# A helical minibinder against a histidine phosphatase family protein

A loop tryptophan marked the binding site on the target, a histidine phosphatase family protein, alongside a cluster of arginine, lysine and histidine side chains. All structures and binding effects described here were computed, and none was measured.

Target sequence: MQKLIFVVRHAKSSWESPLKDLDRPLNDRGIRTAPIMAALFKDLILGPTLVISSPANRAFSTAKVFHAECQLEEPIKVVNDLYFGDEESYLESIRKVADKFRTVALFGHNPKVEDFSARVVNGYTGNVPTCAIMSFISEVNEWKEVDWSTIQYNKHYFPKELE

Starting binder: GEEDRPMNEEDRAWLAIVIANVQLQLDEIQASVEEQPDNRKYREDYEEAKQLIEELKQTGRSRDEAEDIDDELEDVFERFEYYLNHQ

Modelled complex:
Amino acid sequence: MQKLIFVVRHAKSSWESPLKDLDRPLNDRGIRTAPIMAALFKDLILGPTLVISSPANRAFSTAKVFHAECQLEEPIKVVNDLYFGDEESYLESIRKVADKFRTVALFGHNPKVEDFSARVVNGYTGNVPTCAIMSFISEVNEWKEVDWSTIQYNKHYFPKELE
Amino acid sequence: GEEDRPMNEEDRAWLAIVIANVQLQLDEIQASVEEQPDNRKYREDYEEAKQLIEELKQTGRSRDEAEDIDDELEDVFERFEYYLNHQ
């Protein structure tokens, strides 16, 4: 069965306040970009969808915009290791998704989003800009069967390519 | 698309705030570099961030050009945070 996986880098954050890194909010550009990318994301998802987010304000704020735009009923799941871990933490979060969901979207950070992409596409070297949506597919019966060898790159969506 | 325009007073105020706060972040990176002076990844990130901040301070740049440098800084700072968490 085809599972849809989206890995999203948070929208542009603000340096305008001297906050802890976890607490840095979106800046004005990020606030404008997130709804645009969320509207696109709404057209990309299939079936029941789970949103997973890093605890960082910038990631959770981006996830909230996407979640609201898609009118999802399942609450956003916060996973600390999308911030504190590495690209393996993203795979482990995917493997724990309940099988009732057809689609998962993870909101996180570079370099982990870039590293995740590089594990799937051998030799991937492209920058993943803020609020980029990286789209992947896995042909498995259960989420726990997802592994690096089962994930296939589908497409990327970058804000500057749409504007 | 969008035409690059000279910075107005609002843009310069925005830039001054950004420069002050990214400088504070660079100072924290500097402390990490001094603790591990042989760590090439830390040193390379520090030097890259320092260079980008010096570029932000140069006059004559448009708002869009400054935002592009700010984007590069966010990439460097996120990479550095990753290295700190994965020592």

In the starting model, binder N21, V22 and Q25 of helix 1 and F77 of helix 3 surrounded target W15. Helix 3 also presented a row of acidic side chains to target R9, K12, R24, R29, R58 and K160. Each mutant was made from, and compared with, the parent sequence, meaning the best binder so far. All substitutions were in the binder.

## N to H at position 21, Q to L at position 25, E to L at position 78

This mutant was predicted to bind far worse and could not be placed reliably. In the parent, N21 and Q25 lay against target W15, while E78 formed salt bridges with target R9 and R58. Leucine cannot pair with arginine, a plausible cause, although the substitutions were not separated.

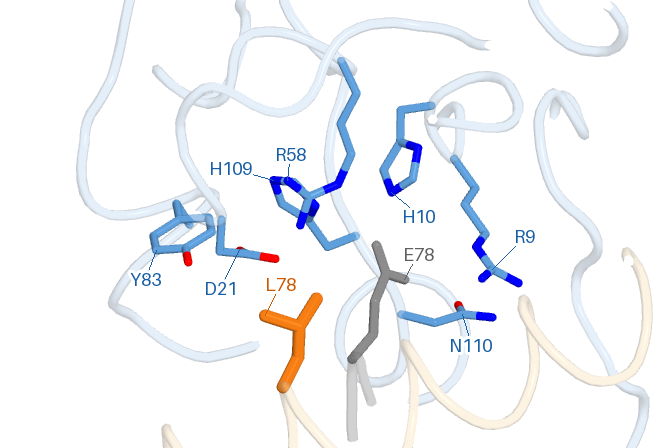
E to L at position 78 near target R9, H10 and R58, with the old side chain gray, the new one orange and target residues blue. In every panel, a dashed line is a polar contact in that particular model; the text counts only contacts that most of the models share.

## V to L at position 22, E to D at position 74, E to A at position 78

Predicted binding was much weaker. L22 still touched target W15, and D74 picked up target R9 and R58, though close to the like charge of target D21. A78 only grazed target N110. The acid at 74 apparently could not stand in for E78.

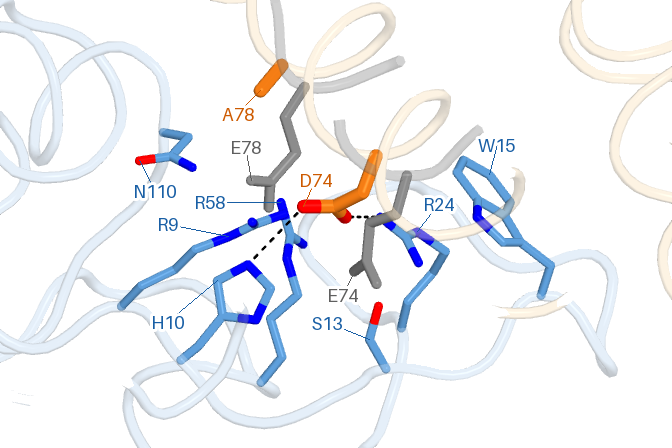
E to D at position 74 and E to A at position 78, near target R9, R24 and R58.

## E to Y at position 74, D to N at position 75, E to R at position 78

These substitutions left predicted binding far weaker, with no dependable model of the complex. The original acids had paired with target R9, K12, R24 and R58, a positive cluster likely to repel the incoming arginine.

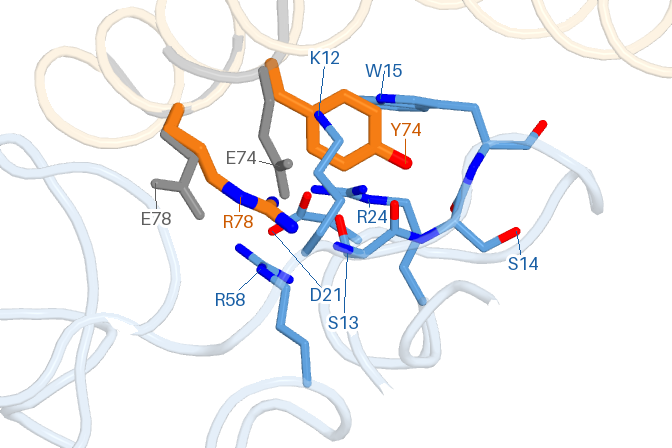
E to Y at position 74 and E to R at position 78, overlaid on the parent's pose near target K12, R24 and R58.

## D to R at position 68, D to G at position 71

The double mutant was predicted to bind much worse, and its placement was uncertain. Both helix 3 aspartates had paired with target K160, and D71 also with target K12 and R29. Lost charge pairing was a likely cause.

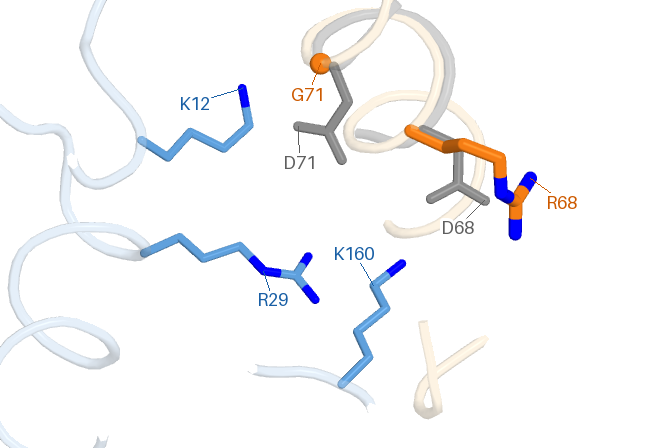
D to R at position 68 and D to G at position 71, near target K12, R29 and K160.

## V to Y at position 22, D to T at position 70, E to K at position 78

Predicted binding was again far weaker, with no trustworthy new contacts to inspect. V22 had touched target W15, and D70 had paired with target K12. Lysine at 78 probably suited the target's arginines poorly.

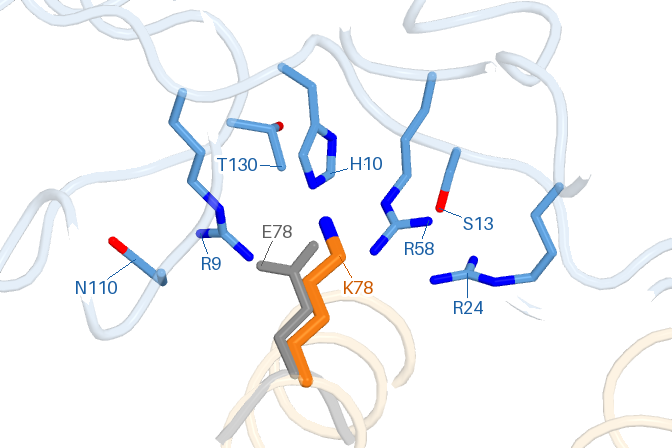
E to K at position 78, overlaid on the parent's pose near target R9, H10 and R58.

## N to S at position 21, D to F at position 71

This pair was predicted to bind far worse and yielded no reliable complex. Serine may have been too short to keep N21's hydrogen bond to the target W15 backbone, and phenylalanine could not replace D71's salt bridges.

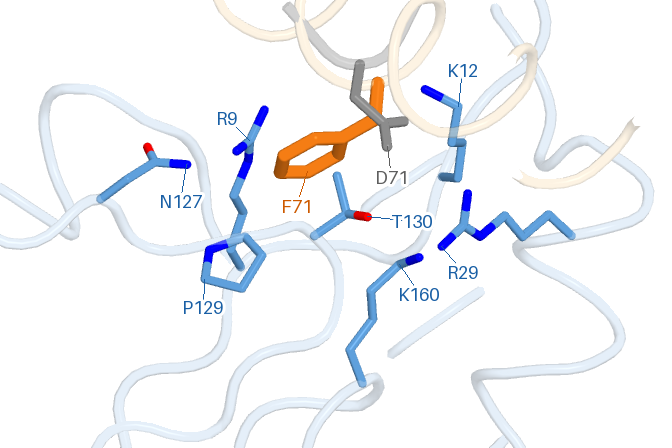
D to F at position 71, near target K12, R29 and K160.

## N to M at position 85

The mutant was predicted to bind better. Near the end of helix 3, asparagine had only brushed target Y83 and F84, whereas methionine settled against Y83. A flexible, nonpolar side chain probably suited this aromatic patch. M85 entered the parent sequence.

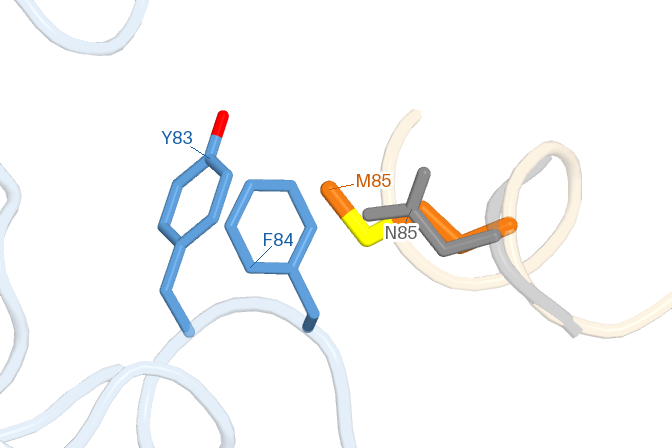
N to M at position 85, beside target Y83 and F84.

## D to E at position 70, D to T at position 75

Predicted binding became much weaker. Position 70 exchanged its bonds to target K12 for contact with target W15. T75 offered target R9 a hydrogen bond in place of a salt bridge, which may have been the costlier exchange. Binder D71 and E74 also each lost a salt bridge, though E74 gained another.

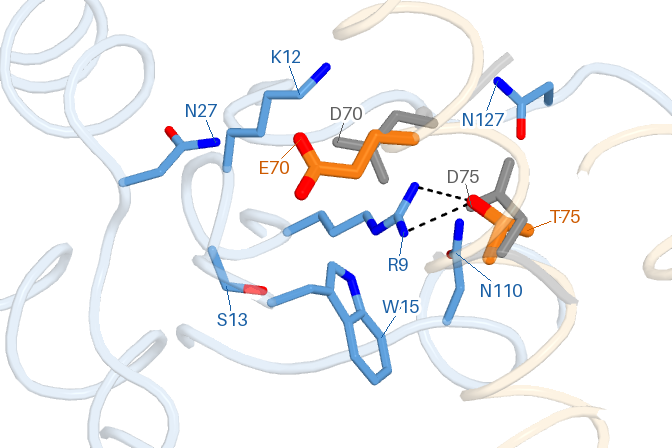
D to E at position 70 and D to T at position 75, near target R9, K12 and W15.

## I to K at position 17, D to E at position 70, E to L at position 81

Together these gave stronger predicted binding, and all were carried forward. I17 and E81 had made little contact in this parent, whereas K17 rested on target E16 and L81 on target D21. E70 left target K12 to lie against target W15 and hydrogen-bond to its backbone. Binder V18 and N21 gained contacts along that loop too.

No substitution could be credited alone, but the presence of E70 here pointed to T75 as the previous mutant's likelier problem.

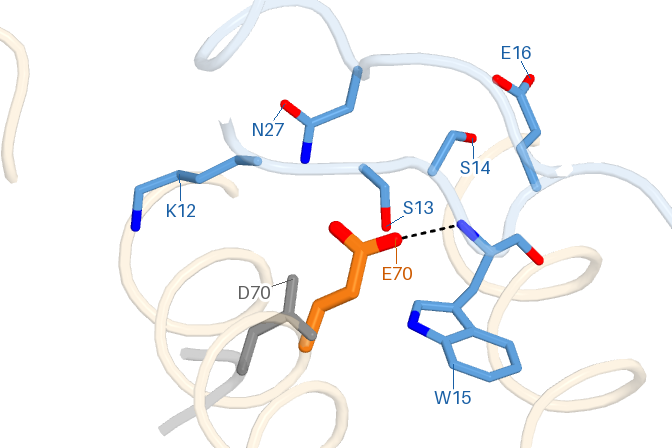
D to E at position 70, near target K12, W15 and N27.

## K to R at position 17, V to N at position 18, M to R at position 85

This combination was predicted to bind worse. R17 gained a salt bridge with target E16, while position 18 lost that neighbour and kept target W15. R85 hydrogen-bonded to target Y83 but lost target F84 and approached target K112. Repulsion there, plus binder E70's lost hold on the tryptophan, may have outweighed the new bonds.

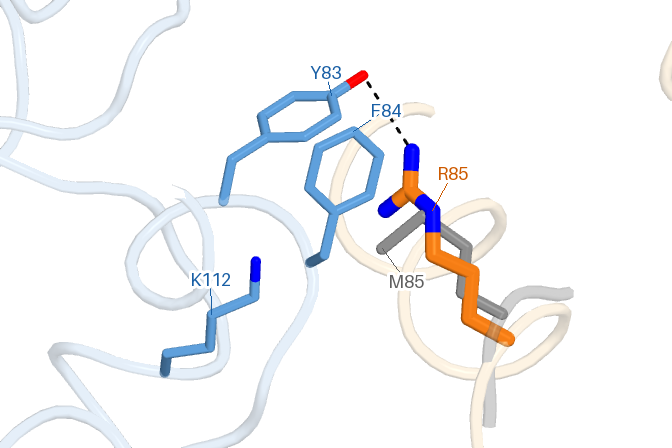
M to R at position 85, near target Y83, F84 and K112.

## W to S at position 14, V to I at position 22, D to I at position 75

Far weaker predicted binding followed. On helix 1, S14 hydrogen-bonded to target E16 where tryptophan had packed, and I22 kept contact with target W15. I75 touched target R9 without balancing its charge, again suggesting a need for the acid.

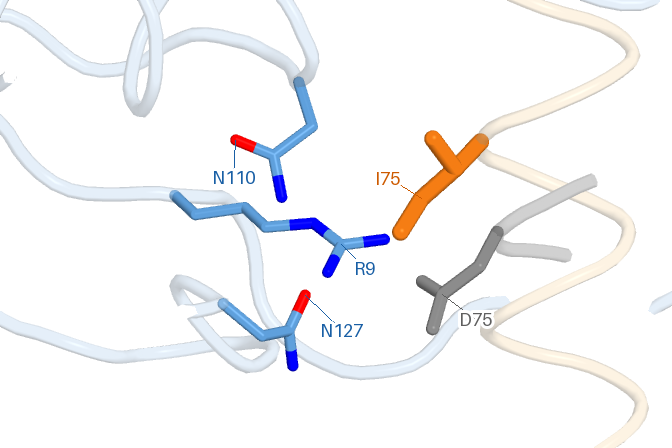
D to I at position 75, near target R9, N110 and N127.

## R to K at position 61

Predicted binding was essentially unchanged. Neither side chain at this loop position made lasting contact with the target, and the parent sequence kept R61.

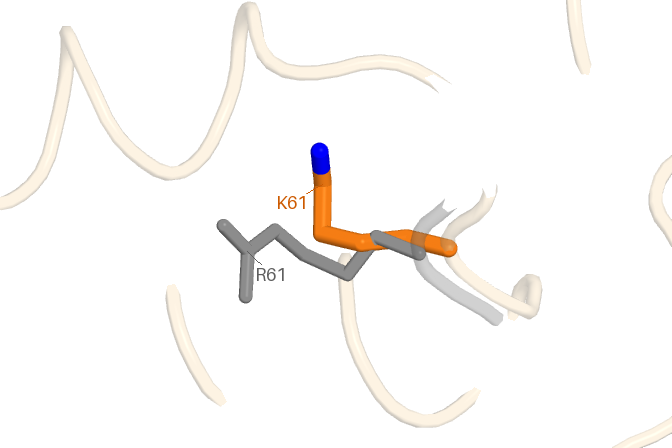
R to K at position 61, with no target residue close enough to show.

## D to R at position 71

This single mutant was predicted to bind far worse. Aspartate had bridged target K12 and R29, whereas arginine scarcely reached K12, and binder D64 and E74 lost hydrogen bonds as well. Here the effect belonged to one substitution, most likely because it set a positive charge among positive neighbours.

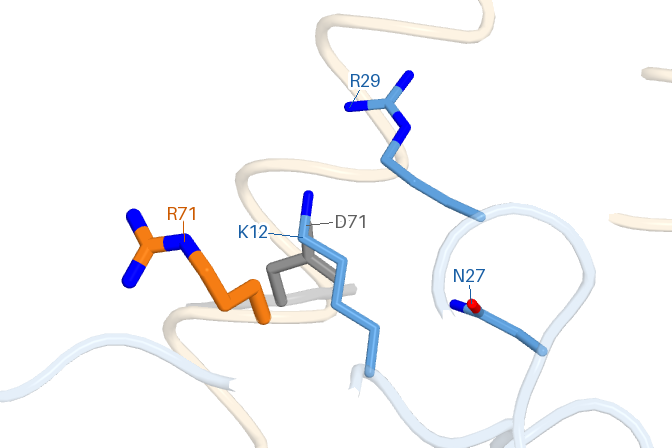
D to R at position 71, near target K12, N27 and R29.

## E to N at position 67

The mutant was predicted to bind about as well as the parent, which kept E67. Asparagine still lay against target R29 but made no salt bridge. That bridge seemed dispensable, perhaps because other helix 3 acids also served this arginine.

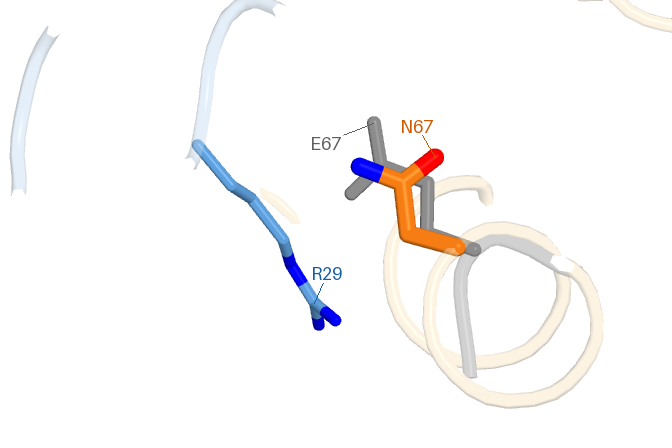
E to N at position 67, beside target R29.

## N to L at position 21, E to Y at position 70, F to N at position 77

Predicted binding was much weaker. All the new side chains touched target W15, but the hydrogen bonds from binder N21 and E70 to its backbone disappeared, with Y70 bonding to the target S13 backbone instead. Those losses, or removal of the F77 ring, may have loosened the fit around the loop.

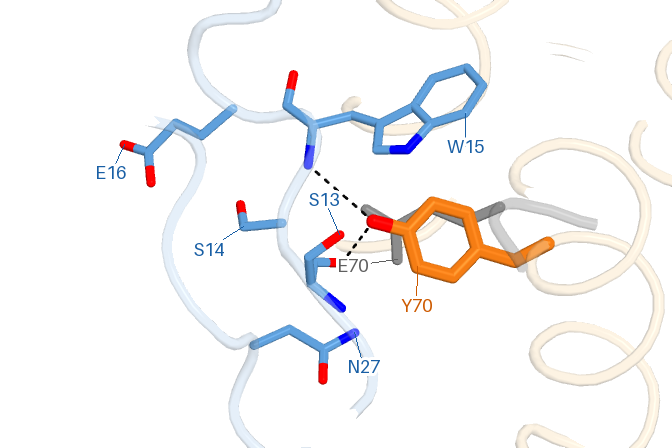
E to Y at position 70, near target S13, W15 and N27.

## E to R at position 74, R to Q at position 79, L to F at position 81

The mutant was predicted to bind far worse, and its orientation remained unresolved. E74 had bonded to target S13 and R24, R79 had skimmed target P111, and L81 had touched target D21. Repulsion between the new R74 and target R24 was one possible explanation.

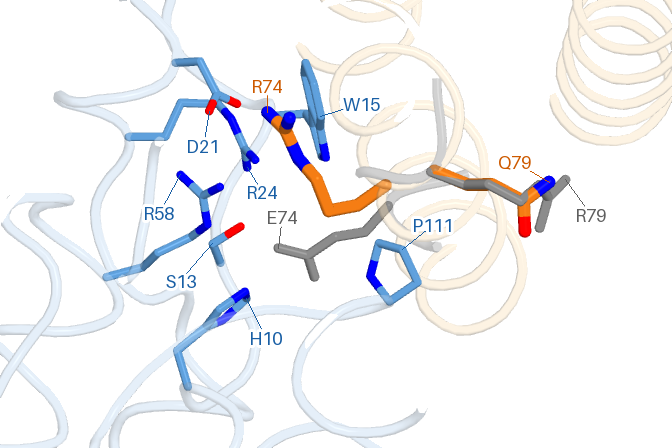
E to R at position 74 and R to Q at position 79, overlaid on the parent's pose near target R24, R58 and P111.

## E to G at position 74, R to Y at position 79

Predicted binding was stronger, and both substitutions were kept. G74 gave up the bonds to target S13 and R24 and only grazed target W15. Unlike the barely engaged arginine, Y79 lay against target N110 and P111 and hydrogen-bonded to target E114. Binder E78 also gained a hydrogen bond to the target N110 backbone. Tyrosine plausibly supplied the gain, though it was not tested alone.

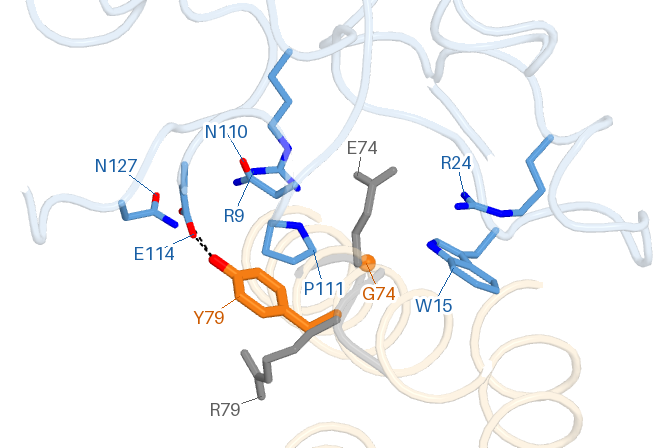
E to G at position 74 and R to Y at position 79, near target W15, N110, P111 and E114.

## The final design

This last mutant was the best overall and was predicted to bind far better than the start. It carried K17, E70, G74, Y79, L81 and M85.

Final binder: GEEDRPMNEEDRAWLAKVIANVQLQLDEIQASVEEQPDNRKYREDYEEAKQLIEELKQTGRSRDEAEDIEDELGDVFEYFLYYLMHQ

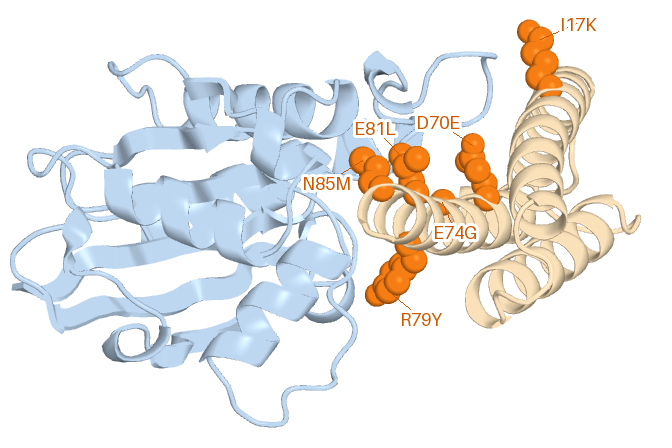
The final complex, with the target pale blue, the binder pale orange and side chains that differ from the start as orange spheres.

## What this target wants

The predictions favored acids at binder positions 71, 75 and 78, facing target K12 and R29, R9, and R9 and R58 respectively. Every mutant that replaced one was predicted to bind far worse, although only position 71 was tested alone. Other salt bridges mattered less: position 67 tolerated asparagine, and 74 accepted glycine alongside Y79.

Around target W15, the favored designs combined nonpolar packing from binder V18, V22 and F77 with hydrogen bonds from binder N21 and E70 to the target backbone. Toward the end of helix 3, they offered broad packing surfaces: Y79 and Y82 against target P111, L81 against target D21, and M85 against target Y83 and F84.

The predictions argued against neutral or positive replacements for the key acids, against arginine at 74 or 85 near the target's own positive charges, and against giving up the backbone hydrogen bonds along the tryptophan loop.